# A nanobody against ferrous iron transport protein A

The starting design is a 122-residue nanobody (VHH), modelled against ferrous iron transport protein A from a Methanophagales archaeon.

Target sequence: MGGLVIEEVRSRSIKMVEKRVGDTNTDRGPVPLTMLLPGERAKIVALGAGSGRQRHFRTMGLKEGKIVVIIATQPARGPLVIDVEGTLIAIGRGMARQILIQKI

Starting nanobody: QVQLQESGGGLVQAGGSLRLSCAVSGSISSINLMGWYRQAPGKQREFVASITRGGRTVYRDSVKGRFTISRDNAKNTVYLQMNSLKPEDTAVYYCNAAELDPERAIIEGDYWGQGTQVTVSS

This is the structural model for those sequences.
């Protein structure tokens, strides 16, 4: 198993969806950036809540609609290195969990 | 100052192989992430493969099993061995080197080569 099931419609919030490694079904709902496998492509769909946090992410080069790829991970739960349409960004996992993506 | 120079591109028939090289020079002691990207005409530049100083690799799904990234630390050179080439692999290939500070989660340096053309014909 190892994953959550997509649940109720989006009347209130987007529910988190965990996918198994190798699942290619793109109809699944958005998931946190930390669930993306290295080398996979995804579209950013949300930058967390609150204008301050969203401004911070945008200053880093993150924006809804942009394509992101995880290009490196660090051991011991260290940061992710991601490519955002040609811009390399290091981001801590706590912050990365607040970014929602749709796997492409 | 870090400088990257790609080589090894060229024209090859589908099914063939090429090996790209990227020589890195300058103040390279802090480089701990290297990779290859490619850009076909009219498309966005896309990630191909990466390698850390410790040897961990990541590949774009479409090249996994066909391409191999490797690093020769003594020569400060990164390679991309490209096998089973397809016309869709045609692009300018760019080498990238980065200085990652893992404790602060920042990139202190980000360097790109000039690119080398790879053309795969049928």
């Amino acid at each position: 198993m190892g994953g959550l099931v997509i649940e109720e419609v989006r009347s209130r919030s987007i529910k988190m969806v965990e996918k198994r490694v190798g699942d290619t079904n793109t109809d699944r709902g958005p998931v946190p950036l930390t669930m993306l496998l290295p080398g996979e492509r995804a579209k950013i769909v949300a930058l967390g809540a609150g204008s301050g946090r969203q401004r911070h992410f945008r200053t880093m080069g993150l924006k809804e609609g942009k394509i992101v790829v995880i290009i490196a991970t660090q051991p011991a739960r260290g940061p992710l290195v991601i490519d955002v349409e040609g811009t390399l960004i290091a981001i801590g996992r706590g912050m990365a969990r607040q970014i929602l993506i749709q796997k492409i | 100052q870090v400088q990257l120079q790609e080589s090894g591109g060229g024209l090859v028939q589908a099914g063939g192989s090429l090996r790209l090289s990227c020589a890195v020079s300058g103040s390279i002691s802090s480089i701990n992430l290297m990779g290859w990207y490619r850009q076909a005409p009219g498309k966005q530049r896309e990630f191909v493969a990466s390698i850390t100083r410790g040897g961990r690799t990541v590949y774009r799904d479409s090249v996994k099993g066909r391409f191999t990234i490797s690093r020769d630390n003594a020569k400060n050179t990164v390679y991309l061995q490209m096998n089973s080439l397809k016309p869709e692999d045609t692009a300018v290939y760019y080498c990238n080197a980065a200085e990652l500070d893992p404790e602060r989660a920042i990139i202190e340096g980000d360097y790109w080569g000039q690119g080398t053309q790879v053309t795969v014909s049928s």

Numbering runs sequentially along each chain and follows no antibody scheme. All structures and effects described here come from computation, with designs compared by interface score, and none has been measured.

The nanobody sits on a largely nonpolar surface of strands and loops. In CDR1, Leu33 rests on the target's Ala72 and Val81. In CDR2, Ser50 hydrogen-bonds to the backbone of target Ile71, and Val58 meets Pro38 and Ile71. In CDR3, Leu100 touches the target's Gln74 and Val81, Ala105 meets Pro79, and Ile107 lies along Leu88, Ile89 and Ala90.

The framework also takes part, setting Tyr37 against target Asp83 and Phe47 against Val69 and Ile71. Its Arg60 and Asp61 lie near like charges on the target, Arg41 and Glu40 respectively.

Each mutant is made from the best design so far, called the reference, and compared with it. Mutations are always in the nanobody.

## Isoleucine in place of Ser50

Ser50 of CDR2 hydrogen-bonds to the backbone of target Ile71. With isoleucine here, the mutant is far inferior by the score, and no reliable placement on the target emerges. Isoleucine lacks a hydroxyl, and its branched side chain probably crowds the strand that serine approaches closely.

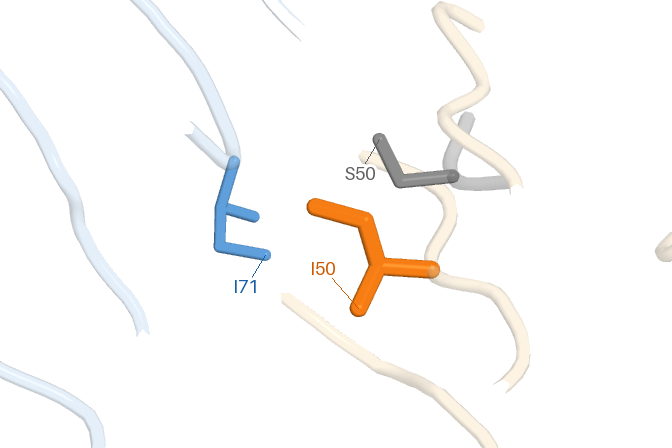
Isoleucine in place of Ser50 near target Ile71, with the old side chain gray, the new one orange and the target blue, as in all close-ups. In every panel, a dashed line is a polar contact in that particular model; the discussion ignores those that don't recur across predictions.

## Glutamate in place of Val58

Val58, also in CDR2, rests against the target's Pro38 and Ile71. The score ranks the glutamate mutant far below the reference, and its position on the target is uncertain. A carboxylate here would probably shed water without finding a polar partner in return.

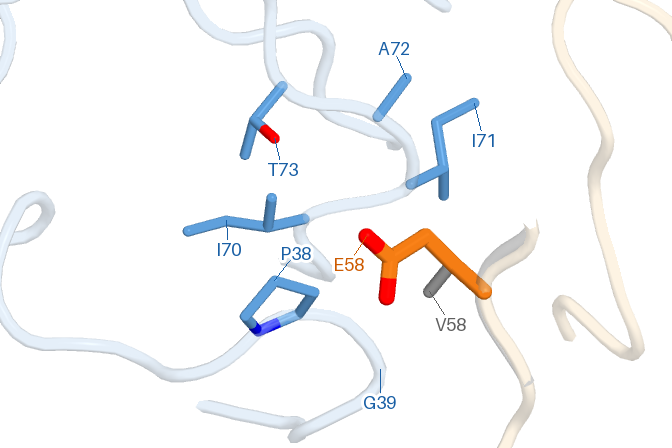
Glutamate in place of Val58, overlaid on the reference pose, with target Pro38, Gly39 and Ile70 to Thr73.

## Tryptophan in place of Leu33

Leu33 of CDR1 makes nonpolar contact with target Ala72 and Val81. Tryptophan in its place is far inferior by the score and yields no dependable model of the complex. Both side chains are hydrophobic, so the likely difficulty is fitting a rigid indole into space that suits leucine.

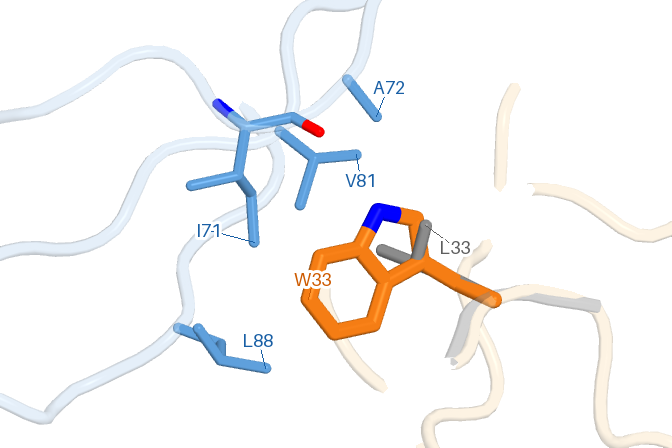
Tryptophan in place of Leu33, overlaid on the reference pose, with target Ile71, Ala72, Val81 and Leu88.

## Phenylalanine in place of Val58

This mutation sets an aromatic ring where valine meets target Pro38 and Ile71. By the score it is far inferior, with no convincing docked arrangement. Taken with the glutamate result, this suggests that the site needs a side chain that is compact as well as nonpolar.

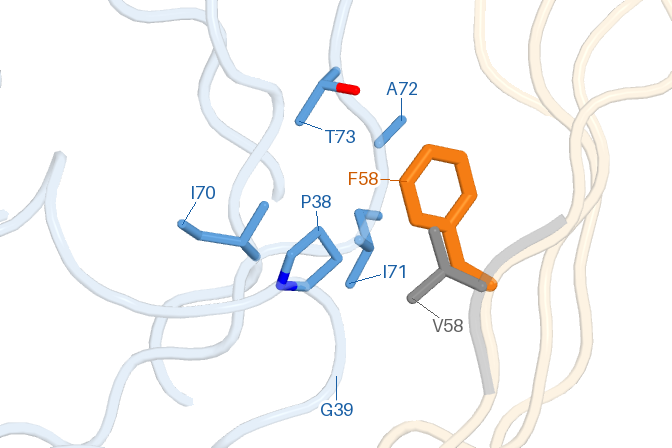
Phenylalanine in place of Val58, overlaid on the reference pose, with target Pro38, Gly39 and Ile70 to Thr73.

## Glutamate in place of Ile107

Ile107 of CDR3 covers the target strand from Leu88 to Ala90. The glutamate mutant proves far inferior by the score and cannot be placed with confidence. It probably forfeits hydrophobic contact while pressing a charge against a surface unable to compensate it.

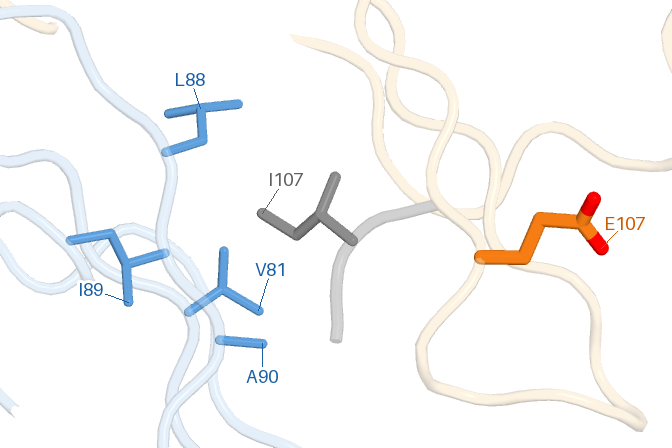
Glutamate in place of Ile107, overlaid on the reference pose, with target Val81, Leu88, Ile89 and Ala90.

## Tyrosine in place of Arg56

Arg56 of CDR2 only grazes Pro75 in a target loop. Tyrosine here scores as far inferior, leaving the arrangement of the complex unresolved. So faint a contact hardly explains the loss, though arginine's reach, flexibility or charge may matter.

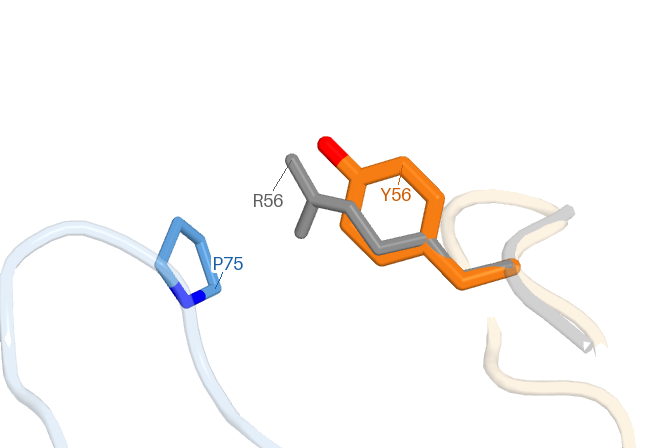
Tyrosine in place of Arg56, overlaid on the reference pose, with target Pro75.

## Valine in place of Ile107

Valine shortens by one carbon the side chain lying on target Leu88, Ile89 and Ala90. The mutant is about level by the score, so the reference keeps isoleucine. Val107 holds Leu88 and Ile89 but loses Ala90, while the nanobody's Leu33 gains contact with target Ile71. A branched aliphatic group seems to preserve what matters here.

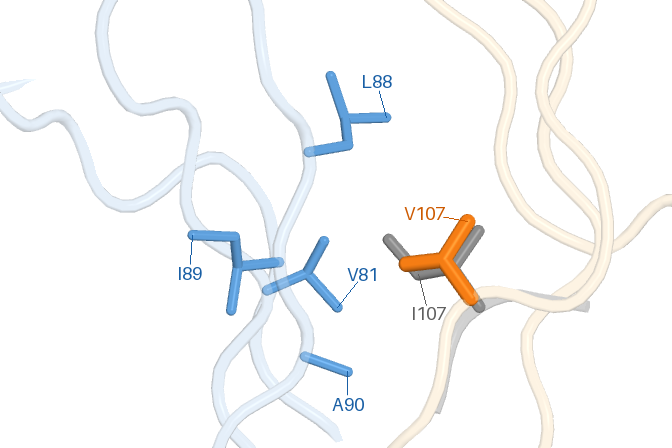
Valine in place of Ile107, with target Val81, Leu88, Ile89 and Ala90.

## Arginine in place of Tyr59

Tyr59 lies at the edge of CDR2, brushing the target's Pro38 and Gly39. The arginine mutant is superior by the score and becomes the reference. Arg59 only skims Gly39, so direct contacts do not explain the gain. Its charge may suit the neighbourhood of target Glu40, but no salt bridge is seen.

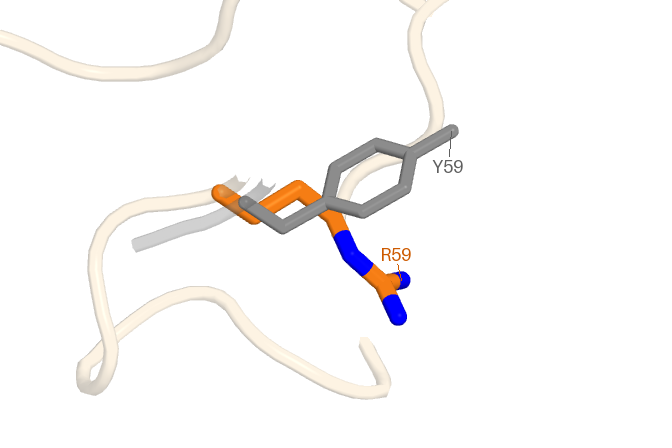
Arginine in place of Tyr59, with no target residue near enough to draw.

## Glycine in place of Arg104

Arg104 of CDR3 has no lasting contact with the target. With glycine substituted, the design is far inferior by the score and has no well-defined position. The cause may lie within the loop, since glycine's backbone freedom could unsettle the neighbouring Ala105 and Ile107.

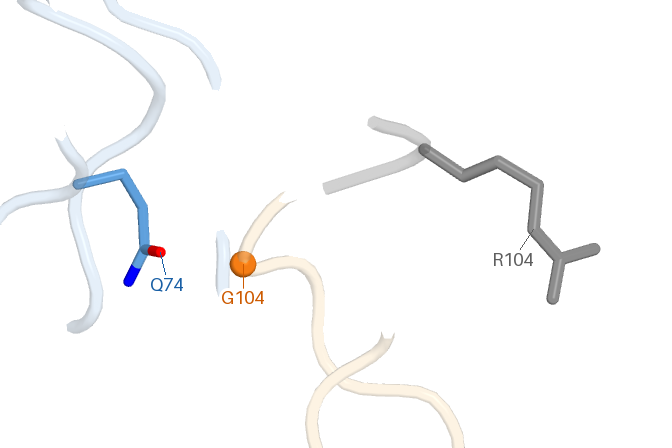
Glycine in place of Arg104, overlaid on the reference pose, with target Gln74.

## Glycine in place of Ala105

The methyl group of Ala105, in CDR3, rests on target Pro79. Removing it gives a mutant that is inferior by the score. Gly105 makes only glancing contact with Pro79 and Ala90, so the loop probably loses a small hydrophobic foothold along with some stiffness.

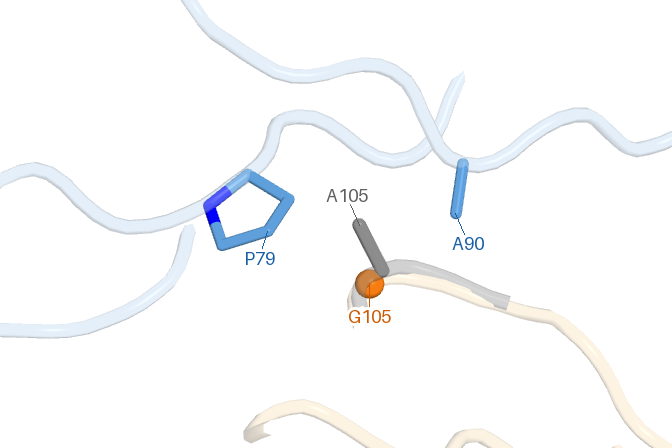
Glycine in place of Ala105, with target Pro79 and Ala90.

## Valine in place of Met34

Met34 of CDR1 does not steadily touch the target. Valine here is superior by the score and is carried forward with Arg59. It makes no steady contact either, so the benefit is presumably indirect. This position usually faces the nanobody core, where valine may help brace the strand bearing Leu33.

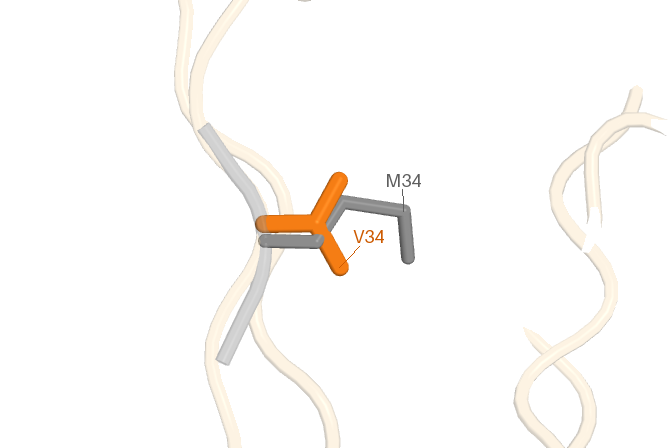
Valine in place of Met34, with no target residue near enough to draw.

## Methionine in place of Asn96

Asn96, at the base of CDR3, lightly touches target Leu88. The score rates the methionine mutant as superior, and the reference now carries Val34, Arg59 and Met96.

Met96 settles against Leu88, which plausibly suits a flexible nonpolar chain better than an amide. The framework's contacts change too: Tyr37 leaves Leu88 to meet and hydrogen-bond with target Asp83, and Arg60 hydrogen-bonds to the backbone of target Gly39. Leu33 loses target Val81 and Phe47 loses Val69, so the gain may reflect a wider reseating of the nanobody.

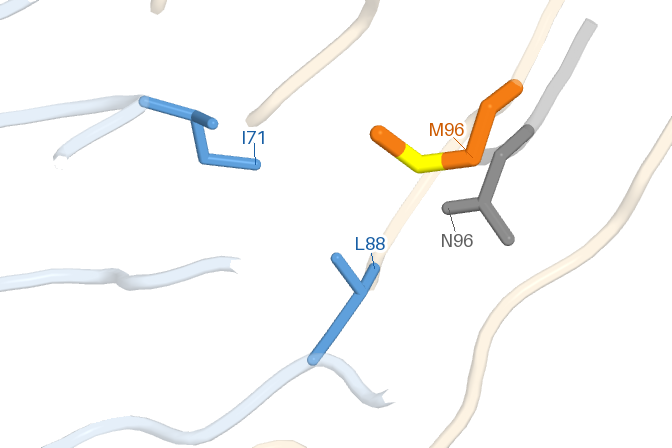
Methionine in place of Asn96, with target Ile71 and Leu88.

## Isoleucine in place of Ser50, in the Met96 reference

Ser50 still hydrogen-bonds to the backbone of target Ile71 when isoleucine is tried in this background. The mutant is again far inferior by the score, with no reliable placement. The gains elsewhere evidently cannot make up for replacing this small polar side chain.

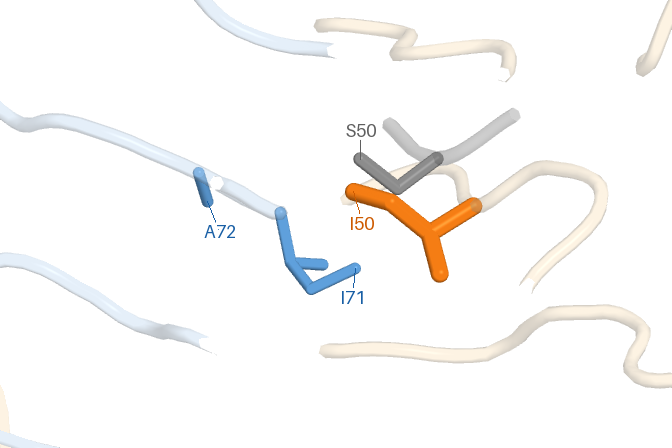
Isoleucine in place of Ser50, with target Ile71 and Ala72.

## Glycine in place of Glu103

Glu103 of CDR3 makes no persistent contact with the target. The glycine mutant is far inferior by the score. Gly103 also stays clear, but its neighbours change partners: Leu100 loses target Gln74 and Pro102 loses Pro79, while Ala105 gains Ala90. Arg60 also gives up its hydrogen bond to target Gly39. This pattern suggests that Glu103 helps maintain the loop's shape.

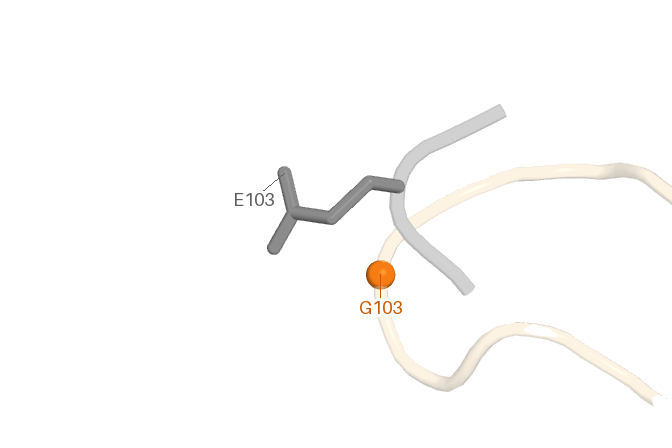
Glycine in place of Glu103, with no target residue near enough to draw.

## Glycine in place of Arg104, in the Met96 reference

Arg104 has no steady target partner in this reference either. Its replacement by glycine is once more far inferior by the score, and the complex is poorly defined. Lost contacts cannot account for this, but agreement between the two backgrounds supports a structural role in CDR3.

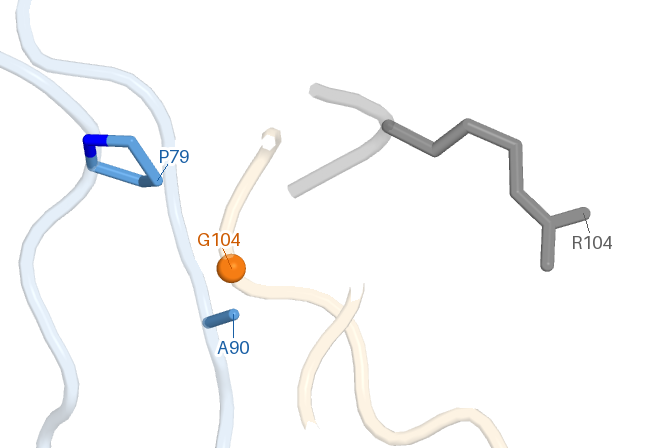
Glycine in place of Arg104, overlaid on the reference pose, with target Pro79 and Ala90.

## Phenylalanine in place of Ile107

Ile107 now touches target Val81 as well as Leu88, Ile89 and Ala90. Phenylalanine in its place is inferior by the score.

The ring retains only Leu88. Leu100 loses target Gln74, Pro102 moves from Pro79 to Gln74, and Arg60 loses its bond to Gly39, although Leu33 gains Ile71. The ring probably displaces the loop. With the valine and glutamate results, this points to a site that selects for both aliphatic character and modest size.

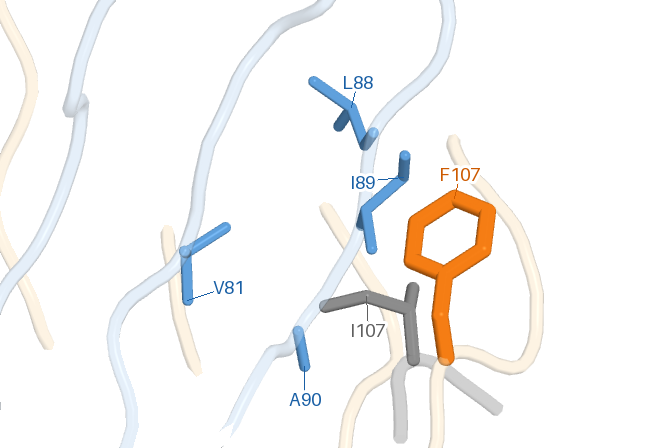
Phenylalanine in place of Ile107, with target Val81, Leu88, Ile89 and Ala90.

## Asparagine in place of Asp110

Asp110 of CDR3 lies against target Leu88. Its neutral counterpart, asparagine, is comparable by the score and is not adopted. Contact with Leu88 weakens, Leu33 regains target Val81, and Asp61 no longer sits close to the like charge of target Glu40. These shifts may offset one another, and the charge at position 110 appears dispensable.

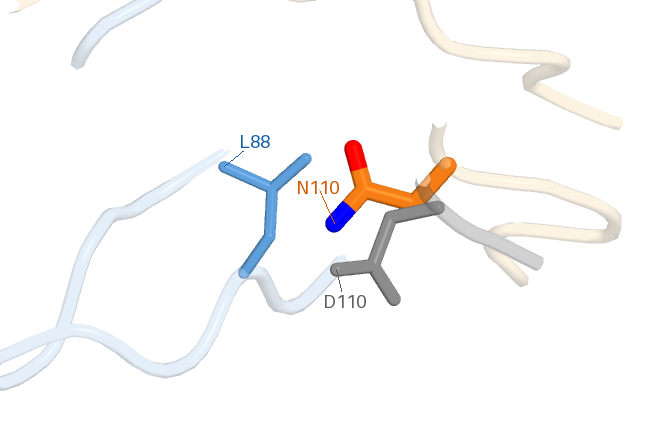
Asparagine in place of Asp110, with target Leu88.

## Alanine in place of Arg56

In this reference, Arg56 lies against the target's Gln74 and Pro75. Trimming it to alanine leaves the design far inferior by the score. Ala56 has no steady contact, and Arg60 loses both its bond to target Gly39 and its contact with Arg41. Since neither alanine nor tyrosine substitutes, arginine's long, flexible, charged side chain probably helps seat CDR2 against this loop.

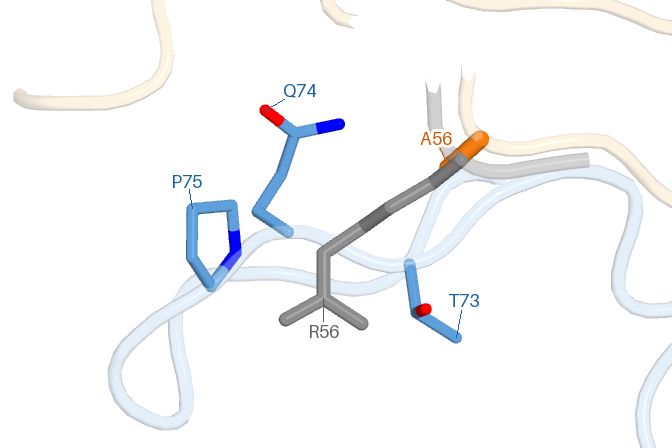
Alanine in place of Arg56, with target Thr73, Gln74 and Pro75.

## What the target asks of a binder

The best design carries valine in place of Met34, arginine in place of Tyr59 and methionine in place of Asn96. It is far superior to the starting design by the score, and its interface is predicted with confidence.

Final nanobody: QVQLQESGGGLVQAGGSLRLSCAVSGSISSINLVGWYRQAPGKQREFVASITRGGRTVRRDSVKGRFTISRDNAKNTVYLQMNSLKPEDTAVYYCMAAELDPERAIIEGDYWGQGTQVTVSS

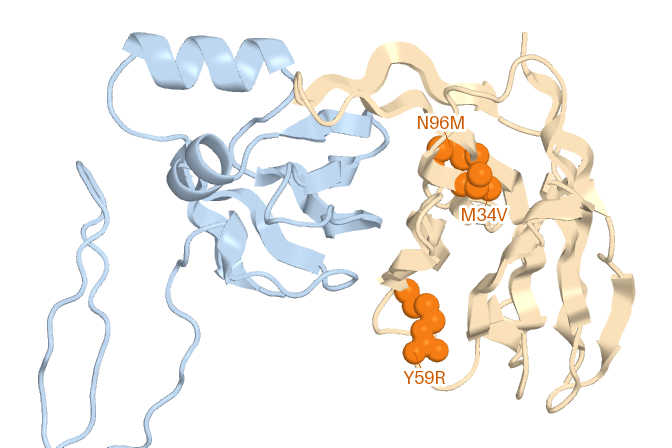
The final complex, with the target pale blue, the nanobody pale orange and the side chains that differ from the start as orange spheres.

The predictions favor closely fitted aliphatic side chains on the target's nonpolar surface. These are Leu33 on target Ala72, Val58 on Pro38 and Ile71, Ala105 on Pro79, Met96 on Leu88, and isoleucine or valine at 107 along the Leu88 strand. Phe47, Leu100 and Pro102 complete this surface, though they are never varied.

Among polar residues, the models favor the small Ser50, bonded to the backbone of target Ile71, and Arg56 beside Gln74 and Pro75. In the framework, Tyr37 hydrogen-bonds to target Asp83, and Arg60 and Asp61 both bond to the Gly39 backbone despite the like charges nearby. Val34 and Arg59 are preferred with little or no direct contact.

The predictions weigh against larger aromatic rings at 33, 58 and 107, negative charge at 58 and 107, isoleucine at 50, and tyrosine or alanine at 56. They also disfavor glycine from 103 to 105, where even residues without a steady target contact appear to hold CDR3 in shape.